Antibody Fv substitutions against a bacteriophage protein

The binder covers a mostly helical surface of a bacteriophage protein. One part offers exposed backbone and acidic side chains, and the other is a hydrophobic patch with an arginine at its edge. No laboratory measurement is involved: the structures are predicted, and each effect is judged by the prediction model's score for the interface.

Target sequence: MLNLKAVTAGLATVAALISAPSAHADRVDDYVAAYGQDAICPVLDEYPTNAGILGIVNHLVDSEGFTSYSAGLVIAHSVILFCPKHVSVLRKFADTYNGTRSV

Starting Fv: VH: EVKLVESGGGLVAPGGSLKLSCAASGFDFDIYLMSWVRQTPEKRLEWVAYIFPDGDTIYYPDTVKGRFTISRDNAKNTLYLQMSSLKSEDTAIYYCIRGVYEYTYWGQGTTLTVSS VL: DVLMTQTPLSLPVSLGDQASISCRSSQTLVVGKGNTNLEWYLQKPGQSPKLLIYRVSNLHSGVPDRFSGSGSGTDFTLKISRVEAEDLGVYYCFQFSRKPWTFGGGTKLEIK

Predicted structure:
Amino acid sequence: MLNLKAVTAGLATVAALISAPSAHADRVDDYVAAYGQDAICPVLDEYPTNAGILGIVNHLVDSEGFTSYSAGLVIAHSVILFCPKHVSVLRKFADTYNGTRSV
Amino acid sequence: EVKLVESGGGLVAPGGSLKLSCAASGFDFDIYLMSWVRQTPEKRLEWVAYIFPDGDTIYYPDTVKGRFTISRDNAKNTLYLQMSSLKSEDTAIYYCIRGVYEYTYWGQGTTLTVSS
Amino acid sequence: DVLMTQTPLSLPVSLGDQASISCRSSQTLVVGKGNTNLEWYLQKPGQSPKLLIYRVSNLHSGVPDRFSGSGSGTDFTLKISRVEAEDLGVYYCFQFSRKPWTFGGGTKLEIK
Repeated sequence: MLNLKAVTAGLATVAALISAPSAHADRVDDYVAAYGQDAICPVLDEYPTNAGILGIVNHLVDSEGFTSYSAGLVIAHSVILFCPKHVSVLRKFADTYNGTRSV
Repeated sequence: EVKLVESGGGLVAPGGSLKLSCAASGFDFDIYLMSWVRQTPEKRLEWVAYIFPDGDTIYYPDTVKGRFTISRDNAKNTLYLQMSSLKSEDTAIYYCIRGVYEYTYWGQGTTLTVSS
Repeated sequence: DVLMTQTPLSLPVSLGDQASISCRSSQTLVVGKGNTNLEWYLQKPGQSPKLLIYRVSNLHSGVPDRFSGSGSGTDFTLKISRVEAEDLGVYYCFQFSRKPWTFGGGTKLEIK
């Protein structure tokens, strides 16, 4: 099972209040440049839901070898660059699974 | 209506400092990548910096790294560029830019002149 | 850095002519399985640049269909099927497939 708290921490960067990613930022940036527009955003266009987000996370973790946190960053940066209309879905996901409430 | 209004340009001696501002309105500022792009007197364009909504994911090319600092205040819908150790090569029109691709919007620019 | 070379530097035309502008990158702009982050801008006199085309060939909203973009890898072309007076200005290609993000040197479209 995914670590939902770690996924939520990665996704929370979309809220503009979370620290920059770790030393793995180059791989995240490379993946976003390569697949953000053509893979990440289309999945959210069709499935703008928690299930859509989890499906992308499962792929990134299981098939691409990202950590749960880095998978969240890939999704957040892809949405910010290429499909900002989905920021609200990411914020809602993060709020749903965040153990610490943001005000 | 999307608006980006740059200000703070002017005439500065070499080695000086200046801070540019970009006031944004008509869209949700805190969900967009924001950038500065400059255009030289020779009409060449250079992407000077970008900053993600978190305020911490930032990129500078080597030409300005260490001399320029991009920042944003999402509560005030304002983008900034702090410039120091200015050189004649920094003379340009500085544009505030929202996003990439179909989300792209350019301001009208503010002019910096670095001259002795 | 990815060098973006535009040709010609100046393109004099008569109204109604076809125009063709070339942009060549020093490295492939293809990332992933075909994604190519290549844009075209037009800067009219006294204005800021405005997006015409994104992802090589997609027309931005409000851009007339007399504009088209094509190309792949390192070679890209902007075409205008029938030049109108409102099309005059400087055209720039731009890539953000690789950092630093870089522009071409510009092509001035002007009346003969």

Numbering is sequential along each chain and follows no antibody scheme. Binder residues carry VH or VL, and all others belong to the target.

At the start, the heavy-chain loops and VL F96 cover the patch around I80, L81, F82 and P84, while VH D30 forms a salt bridge with R91. The light chain lies over A33 and A34, pairing VL K99 with D29 and VL R55 with D38. Each step modifies the working design, the best one so far, and is compared with it.

Step 1. VL N35→Q, in CDR-L1, is predicted to strengthen binding. The asparagine hydrogen-bonds to the backbone of A33. Glutamine, one methylene longer, keeps that bond, reaches the backbone of Q37 and D38, and rests against A34, Q37 and D38, while its own backbone also bonds to D38. Its reach plausibly suits this run of exposed peptide groups, although the salt bridge from VL K99 to D29 is lost. The substitution enters the working design.

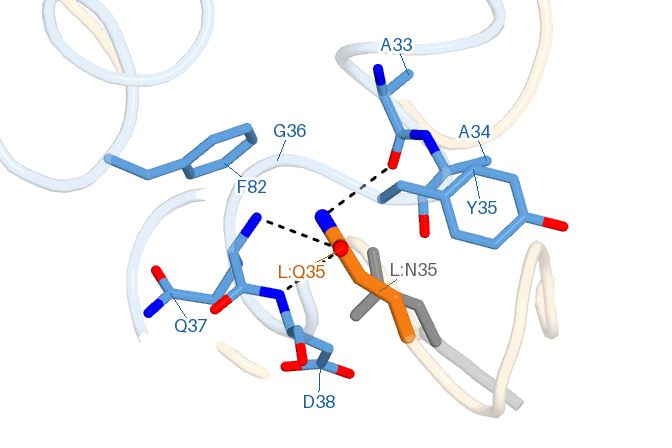
VL N35→Q beside target A33 to D38 and F82, with the old side chain gray, the new one orange and target residues blue. Here and below, any dashes link polar atoms that lie close in one sampled model; only those that persist from model to model count as bonds in the text.

Step 2. VL K33→W in CDR-L1, with VL F96→L in CDR-L3, is far inferior by the score. Beforehand, the lysine lies against Y35 and the phenylalanine against F82. Afterwards the model cannot place the binder reliably, so there are no new contacts to interpret. Added bulk at one site or the missing ring at the other could be responsible. Neither is kept.

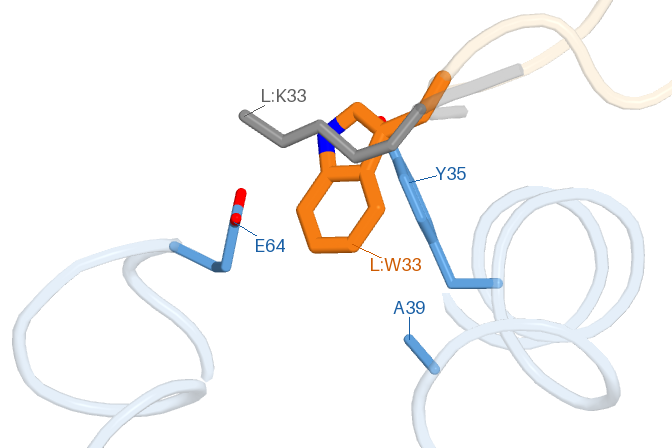
VL K33→W with target Y35, A39 and E64.

Step 3. VH Y32→H in CDR-H1, with VH F52→L in CDR-H2, is expected to hurt badly. The tyrosine only grazes I80, and histidine finds no lasting contact. VH F52 spans H77 and L81, whereas leucine retains only H77. Reduced cover of the hydrophobic patch is a likely cost, and a new hydrogen bond from VL R55 to Q37 does not rescue the pair.

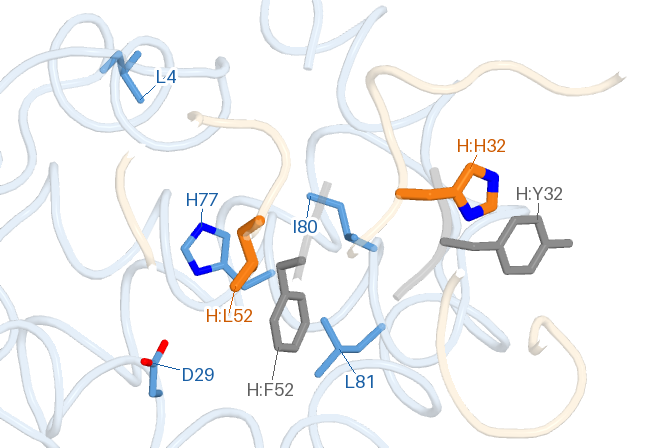
VH F52→L and VH Y32→H, with target residues including H77, I80 and L81.

Step 4. VH F52→L alone has a strongly negative predicted effect. Leucine touches H77 and I80 in place of H77 and L81. Elsewhere VH Y103 loses F82, while VH V100 gains it. This substitution is therefore damaging without any change at VH Y32. Since leucine still makes contact, the inference is that a flat aromatic ring fits this helix face better than a branched side chain. VH F52 stays.

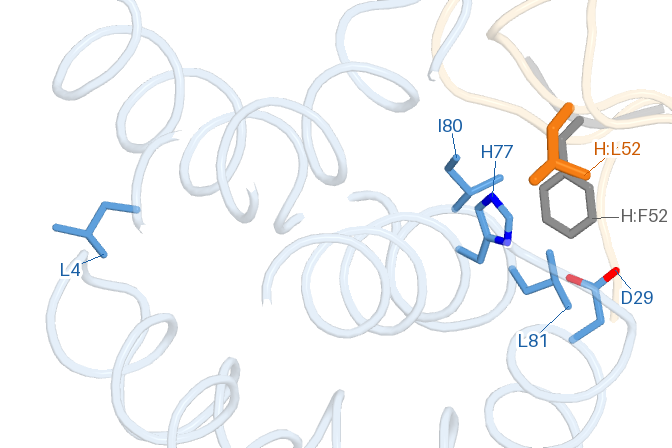
VH F52→L near target H77, I80 and L81.

Step 5. VH Y103→F in CDR-H3, with VL N37→T in CDR-L1, is predicted to weaken binding greatly. Phenylalanine preserves the tyrosine's packing on F82 and P84, but threonine loses the asparagine's hydrogen bond to the A33 backbone. The binder shifts, and VL Q35 lets go of A33 and A34. The contacts cast suspicion on the threonine, though the missing tyrosine hydroxyl may also matter. Both are dropped.

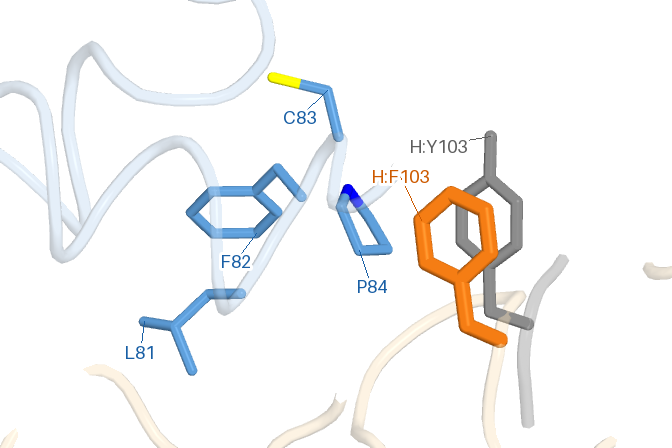
VH Y103→F beside target L81, F82, C83 and P84.

Step 6. VL Q35→V is inferior by the score. Valine has no side-chain donor or acceptor, and the glutamine's bonds to A33, Q37 and D38 give way to simple packing on A34. As the binder moves, VH I31 and VH Y32 gain P84, while VH L33 and VH F52 lose L81. This site appears to favor a polar side chain, and glutamine remains.

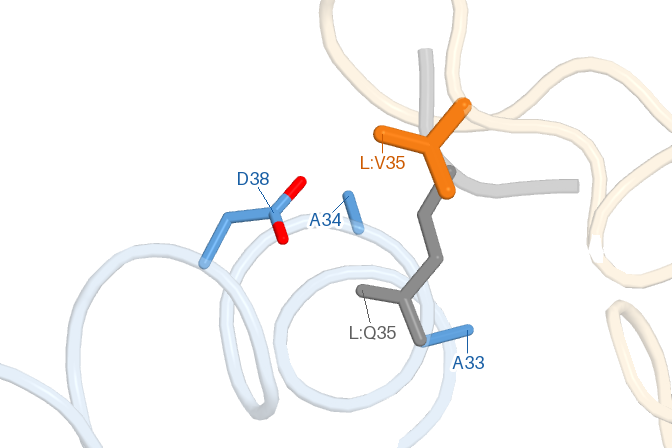
VL Q35→V near target A33, A34 and D38, with the old binder laid onto the new pose.

Step 7. For VH P53→A in CDR-H2 with VL N37→L, the predicted effect is large and negative. Proline sits against I80, whereas alanine only brushes I80 and R91. Leucine packs on A33 and F82 but cannot make the asparagine's bond to the A33 backbone. The heavy-chain contacts rearrange as in step 6. Losing that bond, or the proline's packing and rigidity, could explain the result. The working design is unchanged.

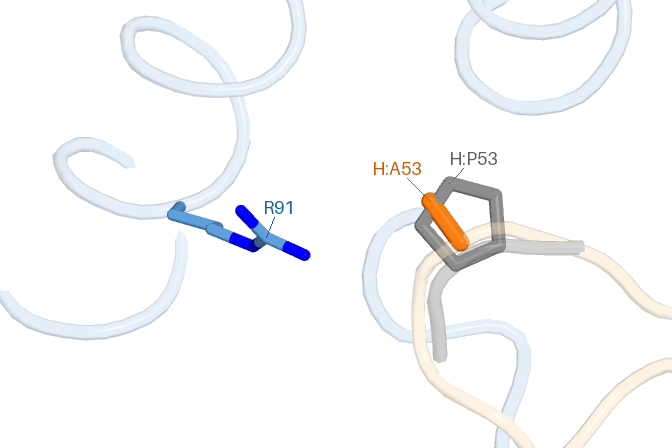
VH P53→A and target R91, with the old binder laid onto the new pose.

Step 8. VL N37→Q, with VL S97→T in CDR-L3, is superior by the score. Glutamine keeps the bond to the A33 backbone and adds packing on A33 and F82, linking the two parts of the site. Threonine, like the serine before it, makes only glancing contact with A33, and now skims D29 and D30 too. The binder shifts, but the same heavy-chain rearrangement accompanies the losses in steps 6 and 7, so it is an unlikely explanation. Glutamine is the more plausible contributor, though the pair is not separated. Both are carried forward.

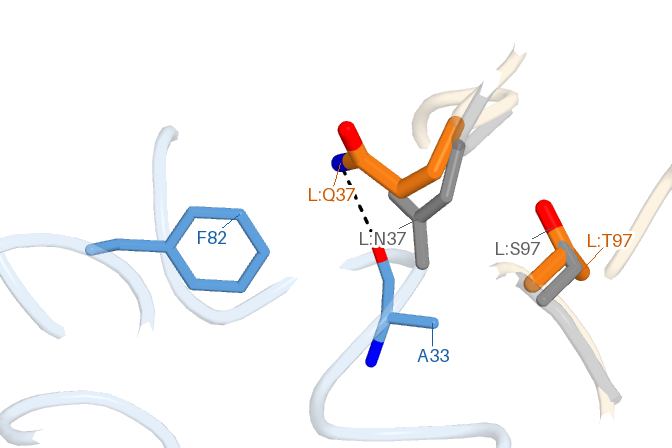
VL N37→Q and VL S97→T beside target A33 and F82, with the old binder laid onto the new pose.

Step 9. VH T57→N in CDR-H2, with VL F96→T, is expected to hurt severely. Asparagine turns a marginal contact with T13 and H77 into a hydrogen bond to H77. However, the small, polar threonine at VL 96 no longer holds F82, and in the shifted complex VH Y101 loses Q37. Removing the aromatic partner of F82 may outweigh the new bond. The pair is discarded.

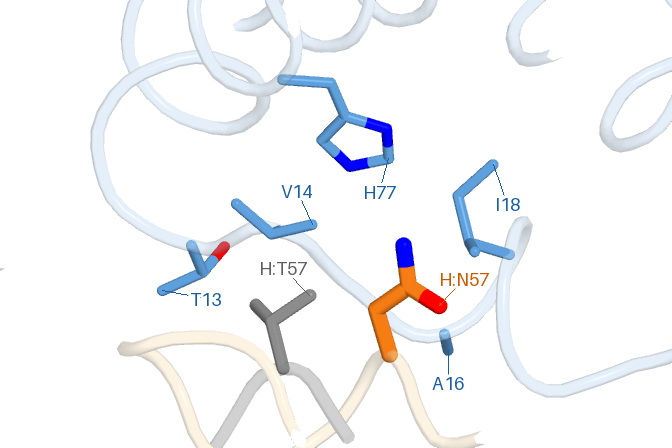
VH T57→N with target T13, V14, A16, I18 and H77.

Step 10. VL K33→L with VL G34→N, both in CDR-L1, is predicted to weaken binding. The original residues each bond to Y35 through their backbones. Both replacements instead bond to the A34 backbone and pack on Y35, and the asparagine also bonds to the backbone of V32, A33, G36, Q37 and D38. Meanwhile the binder moves, VH L33 loses I80 and VH Y103 loses F82. The richer local network may come at the expense of the hydrophobic patch, or the loop may need glycine's flexibility. Neither substitution is retained.

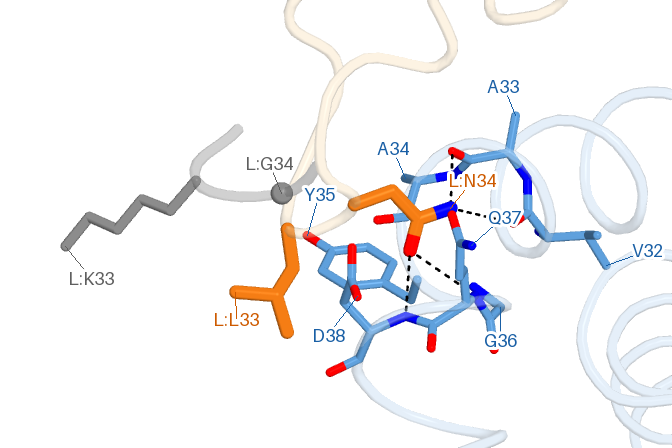
VL G34→N and VL K33→L along target V32 to D38, with the old binder laid onto the new pose.

Step 11. The predicted effect of VH F52→Y with VL Q35→R is negative. Tyrosine covers H77 and I80, as phenylalanine now does. Arginine keeps the backbone bond to A34 and replaces glutamine's hydrogen bond to D38 with a salt bridge, while VL G34 loses its bond to Y35. The contacts do not clearly account for the decline, and the pair is set aside despite its complementary charge.

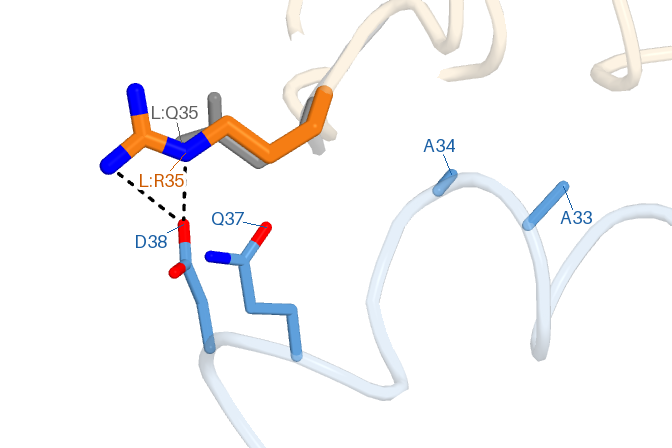
VL Q35→R beside target A33, A34, Q37 and D38.

Step 12. VH T57→S is expected to hurt. Both residues make only faint contact with T13 and H77, yet elsewhere VL G34 loses Y35 and VL W101 loses L81. The local contacts leave this unexplained, although threonine's branching may help to shape CDR-H2. Threonine stays.

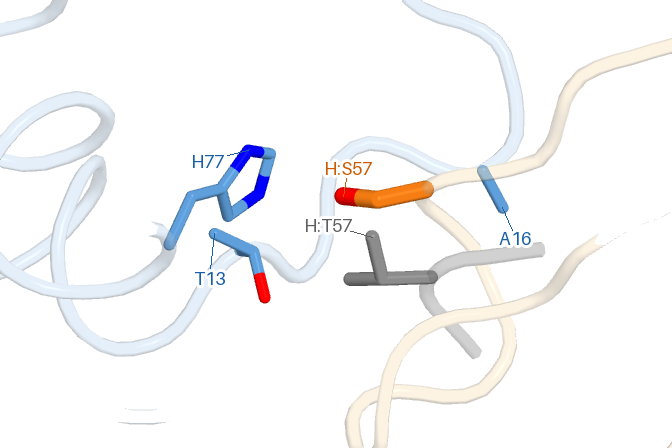
VH T57→S near target T13, A16 and H77.

Step 13. VH F52→W with VH D54→Q, both in CDR-H2, scores as far inferior. Tryptophan adds A76 to the packing on H77 and I80, and VH 54 trades a slight touch on A12 for one on R91. No contact loss accounts for so large a drop. The bigger ring may fit awkwardly, or the loop may depend on aspartate. Both are rejected.

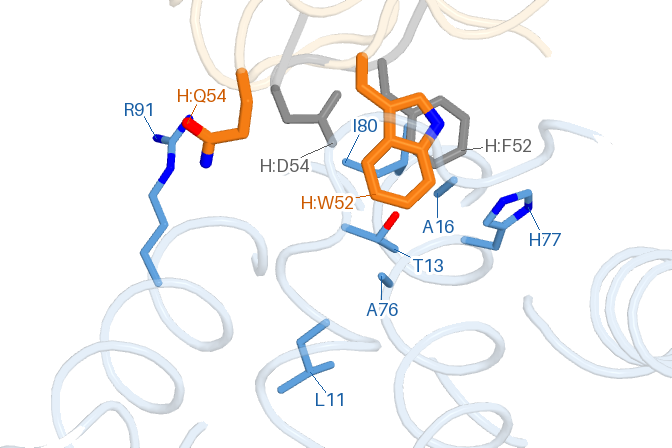
VH F52→W and VH D54→Q, with target residues including A76, H77, I80 and R91.

Step 14. VL Q37→S is predicted to weaken binding sharply. Serine loses both the bond and the packing at A33 and scarcely reaches F82. VH L33 also loses I80, VH Y103 loses F82, and VH Y101 loses its bond to target Q37. This single substitution shows that VL 37 matters in the model. Together with the threonine and leucine variants, it suggests a need for both reach and an amide, so glutamine is kept.

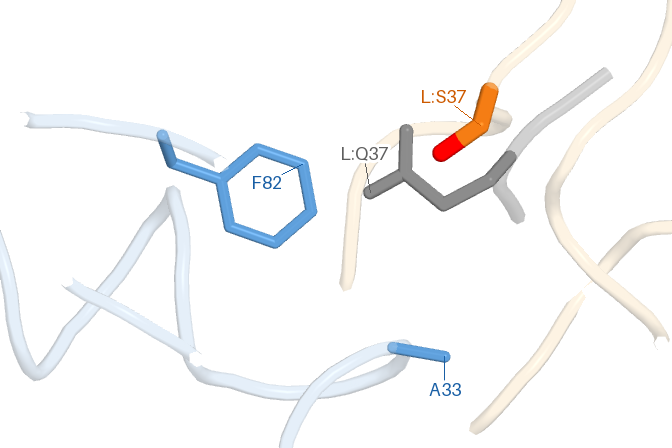
VL Q37→S beside target A33 and F82.

Step 15. VH D56→G in CDR-H2, with VL Q35→N, has a positive predicted effect. Neither residue at VH 56 is in steady contact with the target. Asparagine, the original residue at VL 35, keeps glutamine's backbone bond to A34 and hydrogen bond to D38, giving up only the packing on D38. The contacts do not explain the gain. Glycine may ease the CDR-H2 turn, or the shorter amide may suffice now that VL Q37 is present. Both join the working design.

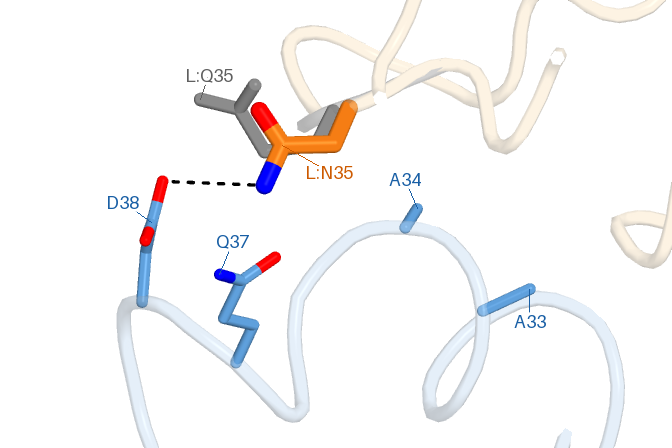
VL Q35→N near target A33, A34, Q37 and D38.

Step 16. VH F52→Y with VL F96→L is expected to hurt greatly. Tyrosine keeps H77 and I80 and adds L81, but leucine fails to maintain the phenylalanine's contact with F82. VH L33 loses I80, and VH Y101 loses Q37 while gaining L81. As in step 9, the missing ring at VL 96 is a likely cause, although tyrosine may share the blame. Neither is adopted.

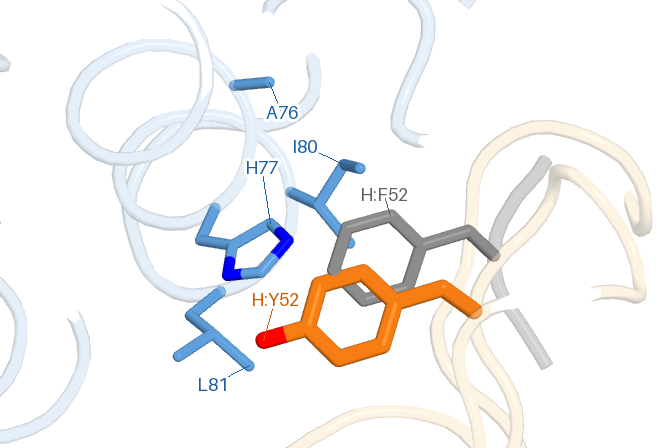
VH F52→Y with target A76, H77, I80 and L81.

The best design overall comes from step 15. It differs from the start by VH D56→G, VL N37→Q and VL S97→T, with VL 35 back at asparagine. It is far superior to the start by the score, and its interface is predicted with confidence.

Final Fv: VH: EVKLVESGGGLVAPGGSLKLSCAASGFDFDIYLMSWVRQTPEKRLEWVAYIFPDGGTIYYPDTVKGRFTISRDNAKNTLYLQMSSLKSEDTAIYYCIRGVYEYTYWGQGTTLTVSS VL: DVLMTQTPLSLPVSLGDQASISCRSSQTLVVGKGNTQLEWYLQKPGQSPKLLIYRVSNLHSGVPDRFSGSGSGTDFTLKISRVEAEDLGVYYCFQFTRKPWTFGGGTKLEIK

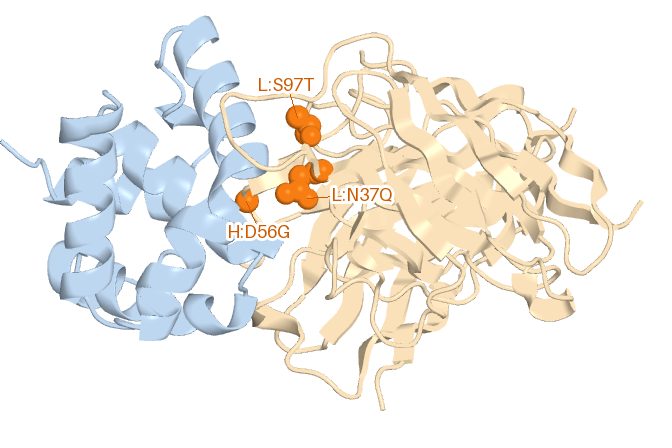
The whole final complex, with the target pale blue, the binder pale orange and side chains that differ from the start as orange spheres.

The predictions favor close, largely aromatic cover of the hydrophobic patch. VH F52 lies on H77 and I80, while VL F96, VH Y101 and VH Y103 surround F82. VH L33 and VH P53 add packing on I80, VH V100 and VL W101 on L81, and VH I31 and VH Y32 on P84. Every variant that replaces VH F52 or VL F96 fares worse, though only VH F52→L is tested alone.

Along target A33 to D38, the predictions favor neutral amides. Glutamine at VL 37 bonds to the A33 backbone while touching F82, and VL 35 takes asparagine or glutamine depending on its surroundings. Threonine is preferred to serine at VH 57, which meets T13 in the final model. Salt bridges from VH D30 to R91, VL R98 to D30 and VL K99 to D29 line the rim, but none is tested directly.

The predictions argue against leucine at VH 52, valine at VL 35 and serine at VL 37. They also discourage accepting an extra hydrogen bond or salt bridge as progress in itself, particularly when packing on I80 or F82 is lost along the way.